Nanobody recognition of an acidic surface on a DUF1488 family protein

A surface that mixes carboxylates with aliphatic side chains poses a chemical problem: a binder must cover the nonpolar atoms without leaving the neighbouring charges stripped of water and unpaired. The site examined here, on a DUF1488 family protein from Alcaligenaceae, was of this kind, comprising an acidic helical face and an adjacent N-terminal strand. All structures and binding effects described are model predictions, not experimental findings.

Target sequence: MGVDESVKYQISPARIIFSFHTAENQKVIAQVSLYALERLVGRELRNADMCLEAYVLHKEAIHSVVLDRRGTSDSELITVTLPDVLKIKLTANEASLDAS

Starting nanobody (VHH): QVKLQESGGGLVQPGESLTLSCAVSVRISSLFTTGWYRQAPGKQREMVASIFRSGSIFYLDSVKGRFTVSRDNTKNTVKLQMNSLKPEDTAIYYCNAAYFSGGGLGFYWGQGTQVTVSS

The two are predicted to dock like this:
Amino acid sequence: MGVDESVKYQISPARIIFSFHTAENQKVIAQVSLYALERLVGRELRNADMCLEAYVLHKEAIHSVVLDRRGTSDSELITVTLPDVLKIKLTANEASLDAS
Amino acid sequence: QVKLQESGGGLVQPGESLTLSCAVSVRISSLFTTGWYRQAPGKQREMVASIFRSGSIFYLDSVKGRFTVSRDNTKNTVKLQMNSLKPEDTAIYYCNAAYFSGGGLGFYWGQGTQVTVSS
């Protein structure tokens, strides 16, 4: 369990760019837009720290989306978008309802 | 590089308590976030509790009110107090830290410590 991921906030456009390694030790580079992150957490993200915090809170789900998309698009930079975020939120709501 | 070393895991009965500790090789106040993840066999790793430098604290819903994460700046450790333990809390618990280095945020992990709550 060493360091196998990194993340940074970028402007123009505002987004989080991140990397991690798959179980097969393949490096993946992807990004998630500010708008997608705001929708995921349900509030405005007004600075880099807020964006990074939102990414960290949801990174396991974000990585899962990237891995699902990567299976269909091997050589492109993957961008986590609003439709991907809505899937994360819908799945979390269903899991919560099932648990209660 | 940030080095993390967990301690405090073990075997307990339901309803008992454990305290996990994580020694951190850099000043704990310089971390962007630090906290605890867990992974049970056959399940995805999940964030259990984390402290952000903003002052925000996250808890997984299933542990709220039972677990408390804290930092001890004097001992330079992160702690997880786990009360009212349940069999479903059985997992390997990993200390985690995020730290700015070279213009980006890097993530660092401990080796993990086993917590087993026997029914």
């Amino acid at each position: 369990m060493g360091v196998d991921e990194s993340v940074k906030y970028q402007i123009s456009p505002a987004r989080i760019i991140f990397s991690f390694h798959t179980a097969e030790n393949q490096k993946v580079i992807a990004q998630v837009s500010l708008y997608a992150l705001e929708r995921l957490v349900g509030r405005e993200l007004r600075n880099a720290d807020m964006c990074l915090e939102a990414y960290v809170l949801h990174k396991e789900a974000i990585h899962s989306v990237v891995l699902d998309r990567r299976g269909t698009s091997d050589s492109e930079l993957i961008t986590v978008t609003l439709p991907d975020v809505l899937k994360i939120k819908l799945t979390a709501n269903e899991a919560s309802l099932d648990a209660s | 590089q940030v080095k993390l070393q967990e301690s405090g895991g073990g075997l307990v009965q339901p309803g008992e308590s454990l305290t996990l500790s994580c020694a951190v090789s850099v000043r704990i106040s310089s971390l962007f976030t630090t906290g605890w993840y867990r992974q049970a066999p056959g399940k995805q790793r999940e964030m259990v509790a984390s402290i952000f430098r903003s002052g925000s604290i996250f808890y997984l819903d299933s542990v709220k009110g039972r677990f408390t994460v804290s930092r001890d700046n004097t001992k330079n450790t992160v702690k997880l107090q786990m009360n009212s333990l349940k069999p479903e809390d059985t997992a390997i618990y990993y200390c985690n830290a995020a730290y700015f280095s070279g213009g980006g945020l890097g993530f660092y992990w401990g080796q993990g410590t086993q917590v087993t709550v026997s029914s």

Numbering was sequential along each chain and followed no antibody scheme. A script chose the edits, all in the binder, and each trial was compared with the baseline, the best design so far. Edits were carried forward only if they improved on it.

In the starting complex, binder CDR1 and CDR2 lay against target residues D49 to L57, while CDR3 reached the strand. From the binder framework, M47 covered target V56 and L57, and R45 formed a salt bridge with target E60.

Trial 1 introduced S54N+F58W+F107Y+Y108H. Binder S54 had hydrogen-bonded to target E53, F58 had covered target L57, F107 had lain among target E5, V7, Y55, V56 and K59, and Y108 had touched target V3. The predicted effect on binding was unfavorable. N54 and W58 kept their partners, but Y107 hydrogen-bonded to target D4 and K59, and H108 only grazed target M1. The pose shifted and binder R45 lost its salt bridge, perhaps because the added hydroxyl drew residue 107 from its nonpolar neighbours.

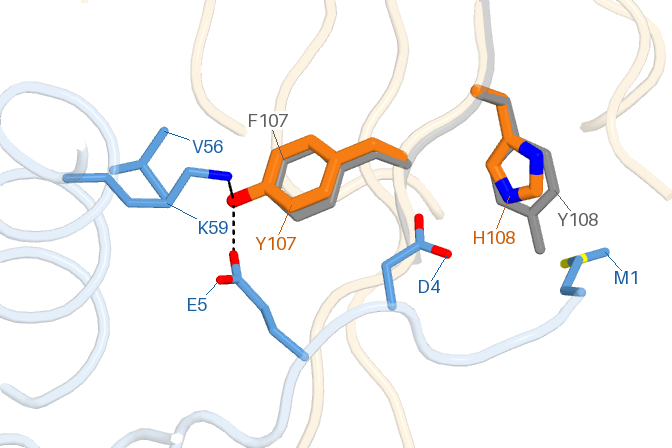
F107Y+Y108H near target E5, V56 and K59, with the old binder superposed on the new pose, old side chains in gray, new ones in orange and target residues in blue. Here and below, any dashes link polar atoms that lie close in one sampled model; the text goes by what most predictions agree on, which may be fewer bonds.

Trial 2 made F32Y+R53Q+F107Y+Y108R. Besides the same two CDR3 rings, it replaced F32, which had covered target D49, L52 and E53, and R53, the salt-bridge partner of target D49. Per the model, these edits probably impaired recognition severely. Q53 made no stable contact, Y107 turned to target D4 and E5, and the shifted pose again broke the bridge from binder R45. Losing two ion pairs was probably costly on so acidic a face.

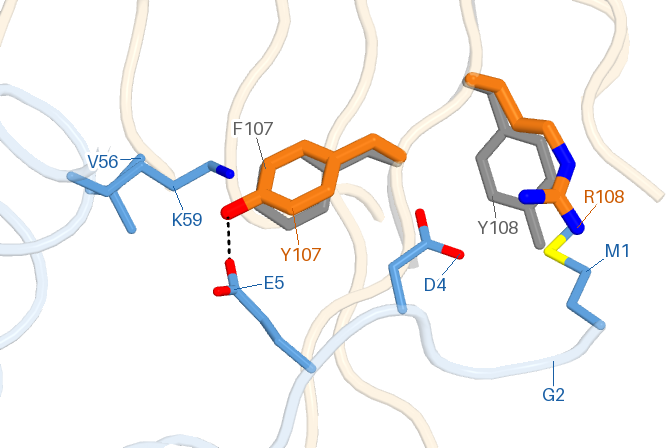
F107Y+Y108R near target M1, G2, D4 and E5, with the old binder superposed on the new pose.

Trial 3 tested F52W+F100R+L105I+Y108T. Binder F52 had spanned target E53, V56 and L57, F100 had touched target L52, and L105 had held target V7 through both packing and a backbone hydrogen bond. The takeaway was a sharp deterioration in predicted binding. The variant could not be placed reliably, so no contacts were available to explain it.

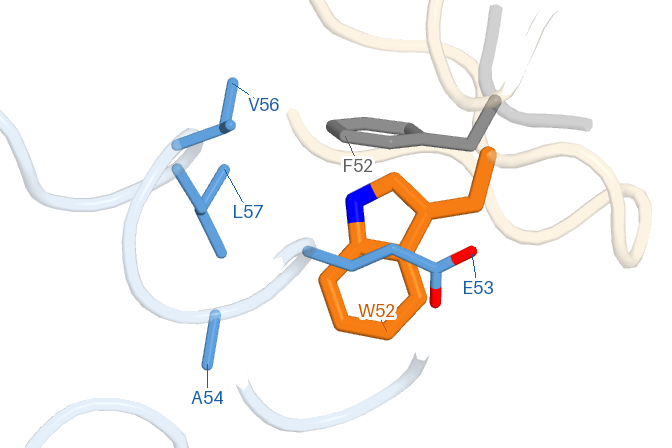
F52W beside target E53, V56 and L57.

Trial 4 combined F32H+S56Y+G104N+L105W. Binder S56 had hydrogen-bonded to target E53, while G104 had only brushed target V7, the partner of binder L105. With these edits, modelled binding suffered greatly. H32 hydrogen-bonded to target D49, Y56 traded its hydrogen bond for packing, N104 met target K8, and W105 extended to target Y9, A48 and L52. However, binder F100 left target L52 and binder R45 lost its bridge, suggesting that the bulky indole displaced existing contacts.

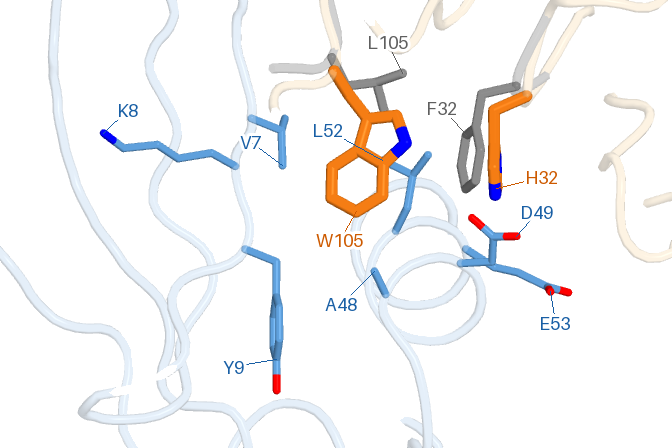
L105W+F32H among target V7, Y9, A48, D49 and L52.

Trial 5 applied L105V+G106S+F107W to the segment beside the strand, where G106 had lightly touched target E5. The mutant showed diminished predicted binding. Backbone pairing slipped, so that binder G103, V105 and W107 bonded to target V7, E5 and V3, respectively. This change of register may have cost the helical contacts that were lost, those of binder R45 and S56 with target E60 and E53.

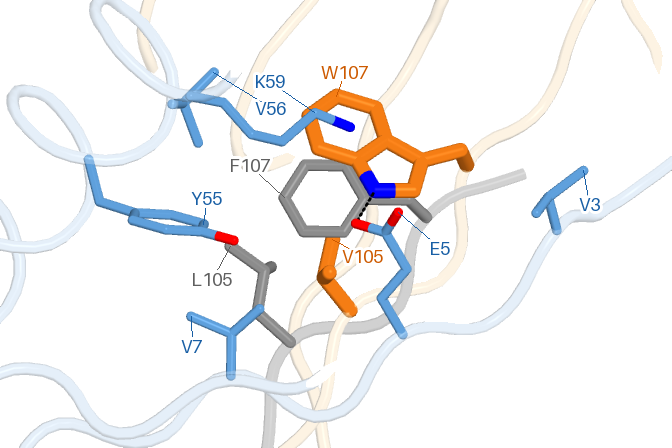
F107W+L105V near target V3, E5 and V7, with the old binder superposed on the new pose.

Trial 6 made F52L+S56G+F107Y, altering two rings that had touched target V56 and a hydroxyl bonded to target E53. The complex was predicted to be far looser than the baseline. No dependable pose emerged, leaving the cause unresolved.

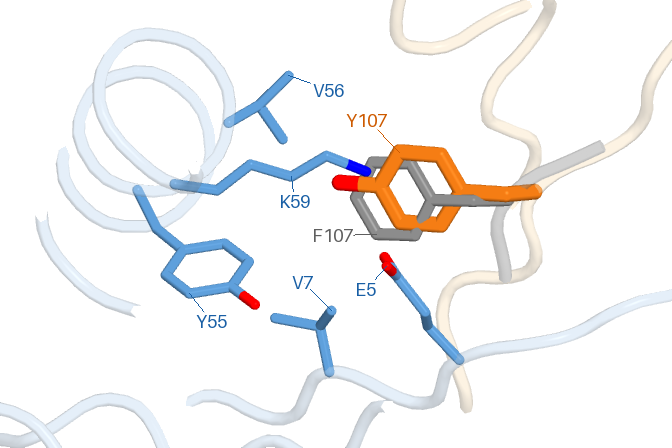
F107Y among target E5, V7, Y55, V56 and K59.

Trial 7 introduced F52Y+L105Y+Y108I at residues that had contacted the target helix, target V7 and target V3, respectively. On evaluation, the predicted effect was strongly unfavorable. The binding geometry was too uncertain to show whether either tyrosine could be accommodated.

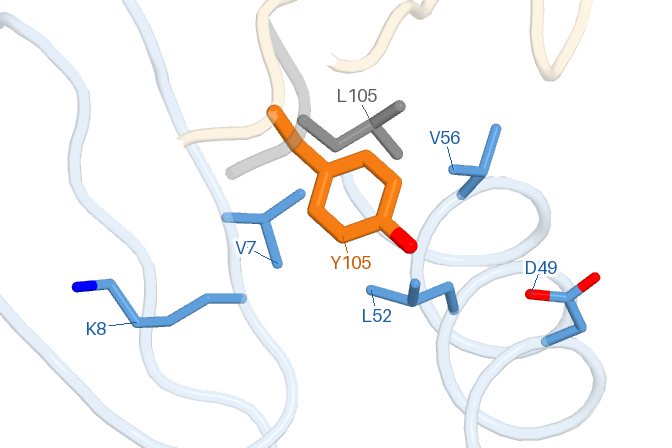
L105Y near target V7, K8 and L52, with the variant superposed on the baseline pose.

Trial 8 changed the same three residues with F52E+L105Y+Y108D. Per the model, recognition was probably much impaired. Again no reliable pose was obtained, although two added carboxylates might well have been repelled by the acidic site.

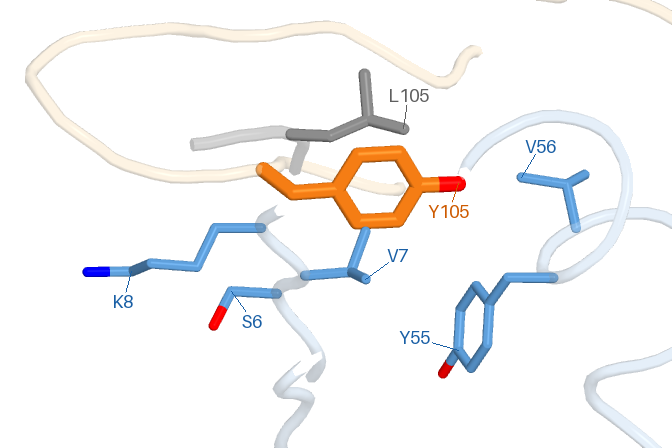
L105Y near target S6, V7 and Y55, with the variant superposed on the baseline pose.

Trial 9 tested F32L+S54D+S56H+F107H, replacing two packed phenyl rings and both serines bonded to target E53. In short, predicted binding deteriorated severely. The model settled on no clear arrangement, so repulsion between binder D54 and target E53 remained only a plausible contributor.

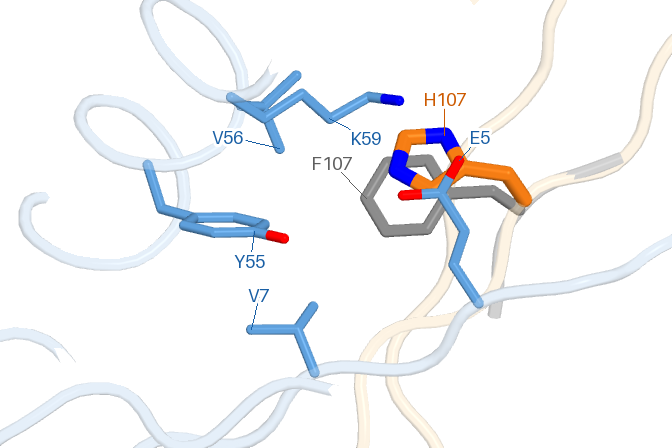
F107H near target E5, Y55 and K59, with the variant superposed on the baseline pose.

Trial 10 combined S54R+F58Y+L105K+G106F, whose original residues had met target E53, L57, V7 and, faintly, E5. For this combination, computed binding suffered heavily. The pose moved, yet every edited position kept its partner, and R54 formed a salt bridge with target E53. The contacts did not account for the loss.

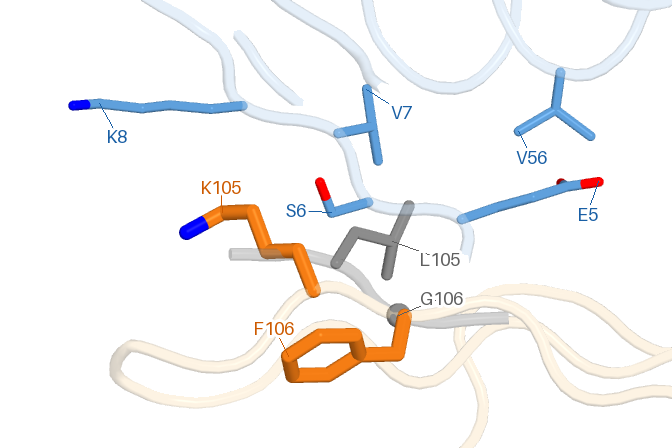
L105K+G106F beside target E5, S6, V7 and K8.

Trial 11 made R53K+S56R+F100I at residues that had engaged target D49, E53 and L52, respectively. Predicted binding of the mutant was roughly preserved, and the baseline stood. K53 retained the salt bridge, while R56 gained one with target E53 but approached the like charge of target R43. I100 made no lasting contact, although binder L105 reached target L52 and binder F107 paired with the backbone of target E5. Gains and losses apparently cancelled.

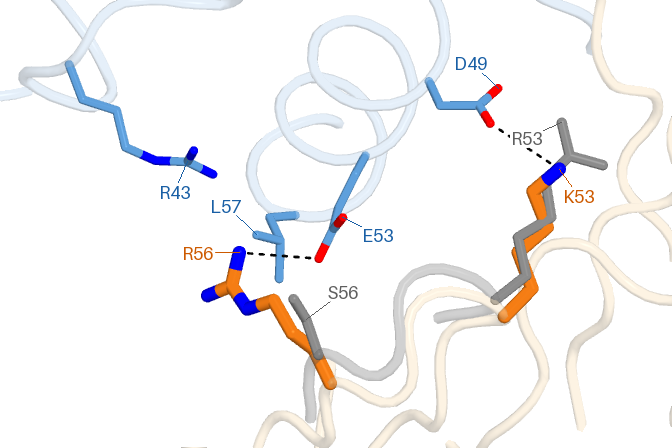
S56R+R53K with target R43, D49 and E53.

Trial 12 introduced R53K+L105W+Y108L, where the old residues had contacted target D49, V7 and V3. The modelled complex was likely much looser than the baseline. K53 and L108 kept their partners, but W105, though still backbone-bonded to target V7, moved its side chain onto target L52. As in trial 4, binder F100 lost that leucine and binder R45 lost its bridge, again suggesting that tryptophan was too large here.

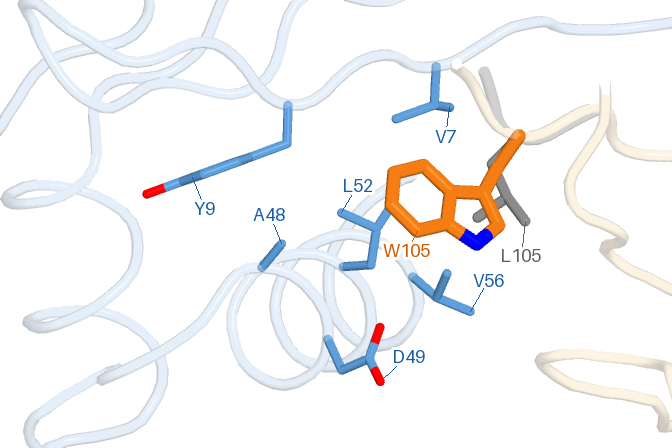
L105W among target V7, Y9, A48 and L52.

Trial 13 applied F52I+F58W+F100Y+L105I to three rings on the target helix and the leucine on target V7. The predicted effect was judged highly unfavorable. Y100 hydrogen-bonded to target D49 and I105 reached target L52, but I52 no longer touched target V56, and binder S54 and S56 both released target E53. The F52 ring may have helped hold those serines against the glutamate.

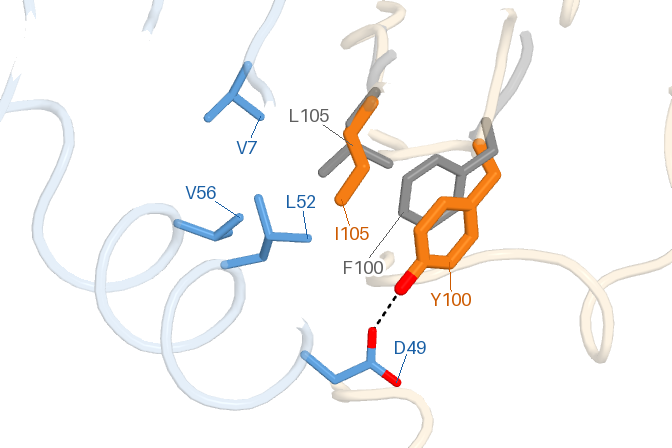
L105I+F100Y with target V7, D49 and L52.

Trial 14 tested F52I+S54A+G103Q. The first two residues had shared target E53, and G103 had grazed target K8. According to the model, recognition was probably greatly impaired. Q103 added little, I52 touched only target E53, and binder M47 lost target V56. Alanine could not replace the serine hydrogen bond and binder S56 also lost its own, so a poorly compensated carboxylate was a likely factor.

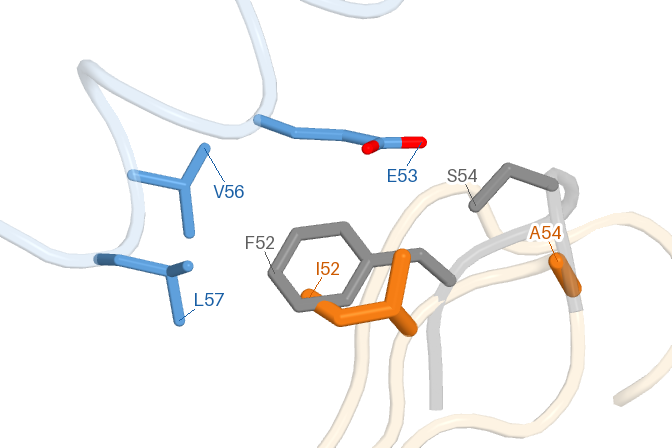
F52I+S54A beside target E53, V56 and L57.

Trial 15 made F32Y+R53N+G103Y, changing both partners of target D49 and the glycine near target K8. The upshot was a large deterioration in expected binding. Y32 only skimmed target D49 and L52, N53 had no stable partner, and Y103 remained marginal. Binder S56 and F100 lost contacts too, pointing to a broadly weakened hold on the helix.

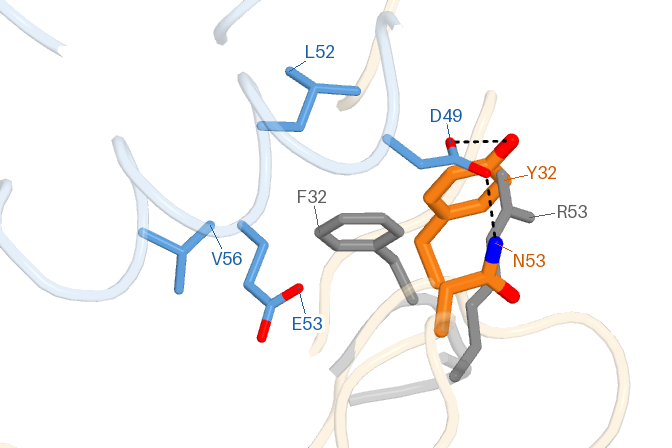
F32Y+R53N beside target D49, L52 and E53.

Trial 16 combined F52Y+L105V+F107L+Y108L, replacing the ring over target V56 and L57 and three residues along the N-terminal segment. Here, predicted binding suffered severely. The binder adopted a different pose, with Y52 on target D49, M50 and E53, L107 on target V56 and L57, and L108 unengaged. V105 lacked the backbone bond to target V7, and this loss of strand pairing probably contributed.

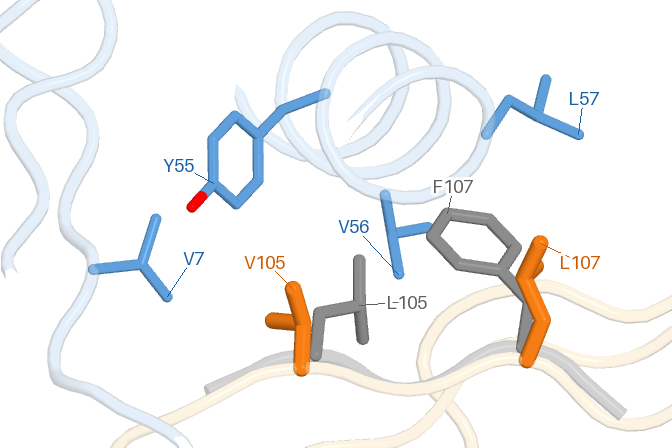
F107L+L105V near target V7, Y55, V56 and L57, with the old binder superposed on the new pose.

Trial 17 introduced T33H+F52L+F58I. Binder T33 had scarcely reached target V56, and both rings had covered target L57. The mutant's computed binding was greatly diminished. H33 packed against target V56 and I58 kept target L57, but binder L52 and M47 lost the valine, and both serine bonds to target E53 disappeared. As with isoleucine, an aliphatic residue at binder position 52 seemed unable to support that network.

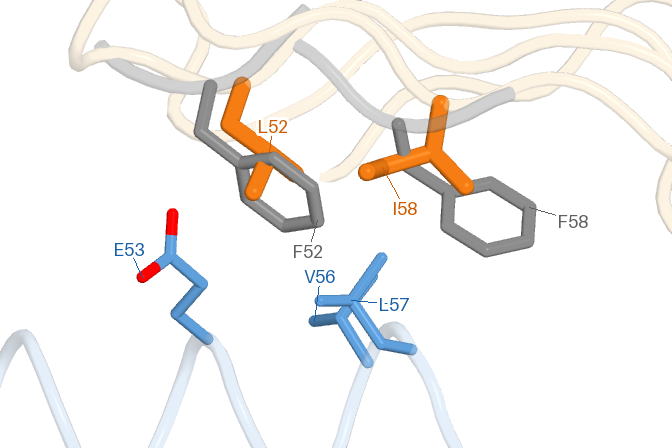
F52L+F58I against target E53, V56 and L57.

Trial 18 tested T33V+S56N+F100M+F107L. The first three residues had met target V56, E53 and L52, respectively, and F107 had lain between strand and helix. The complex was predicted to be tighter, and this variant became the baseline. L107 formed backbone hydrogen bonds with target D4 and E5 while packing against target E5 and K59. N56 kept the bond to target E53, and V33 and M100 made only light contact. In the framework, binder Y37 gained target K59, and binder Q44 and R45 added contacts with target E60. The smaller residue at 107 may have let the framework settle closer, although no edit was isolated.

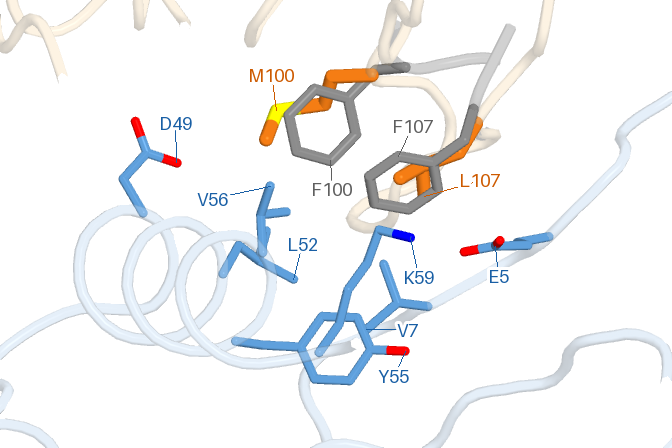
F107L+F100M with target E5, D49, L52 and K59.

Trial 19 added A98G+G104I+G106L to that baseline. Binder A98 had lacked a stable contact, G104 had brushed target V7 and K8, and G106 had brushed target V3 and E5. The predicted effect on binding was favorable, and the edits were retained. I104 packed against target K8 and L106 against target S6. Binder N56 and M100 gained packing on target E53 and L52, while binder W109 lost its packing on target E5. Replacing two glycines plausibly covered more of the strand and stiffened the loop; the contacts revealed no role for A98G.

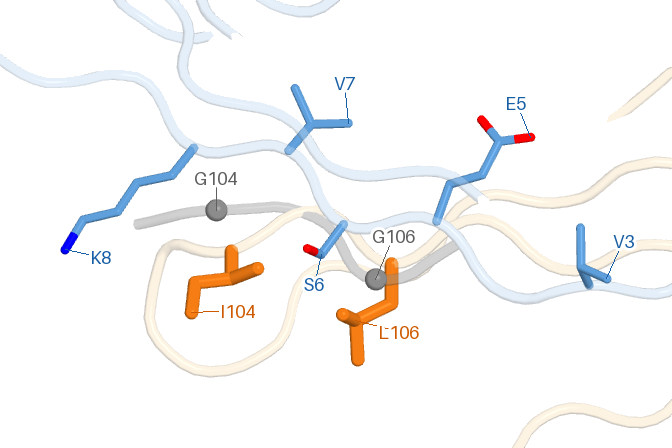
G104I+G106L along target E5, S6, V7 and K8.

The best design overall was that of trial 19, carrying T33V+S56N+A98G+F100M+G104I+G106L+F107L. It was predicted to bind better than the start, with a confidently modelled interface.

Final sequence: QVKLQESGGGLVQPGESLTLSCAVSVRISSLFVTGWYRQAPGKQREMVASIFRSGNIFYLDSVKGRFTVSRDNTKNTVKLQMNSLKPEDTAIYYCNAGYMSGGILLLYWGQGTQVTVSS

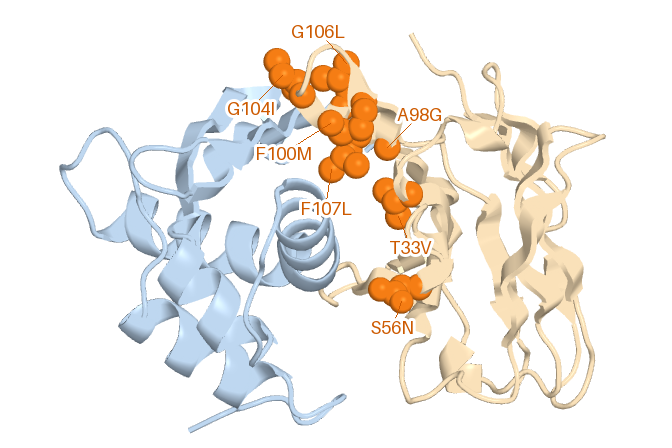
The final complex, with the target in pale blue, the binder in pale orange and the side chains that differ from the start as orange spheres.

On the helix, the predictions favored nonpolar cover bordered by partners for the carboxylates. Binder F32, M47, F52 and F58 covered target L52, V56 and L57. Cationic binder R53 and R45 paired with target D49 and E60, and small neutral donors at binder positions 54 and 56 satisfied target E53. Along the strand, they favored backbone pairing from binder L105 and L107 to target V7 and E5, with aliphatic side chains throughout positions 104 to 107.

The predictions disfavored every variant that replaced binder F32, F52, L105 or Y108, removed the positive charge at 53, introduced an acidic residue, or placed tyrosine, tryptophan or histidine at 107. Because edits always came in groups, these were associations rather than isolated effects. Overall, the models preferred a binder that kept its phenyl rings at 32, 52 and 58 and its polar network on the helix, and fitted the strand more closely without changing register.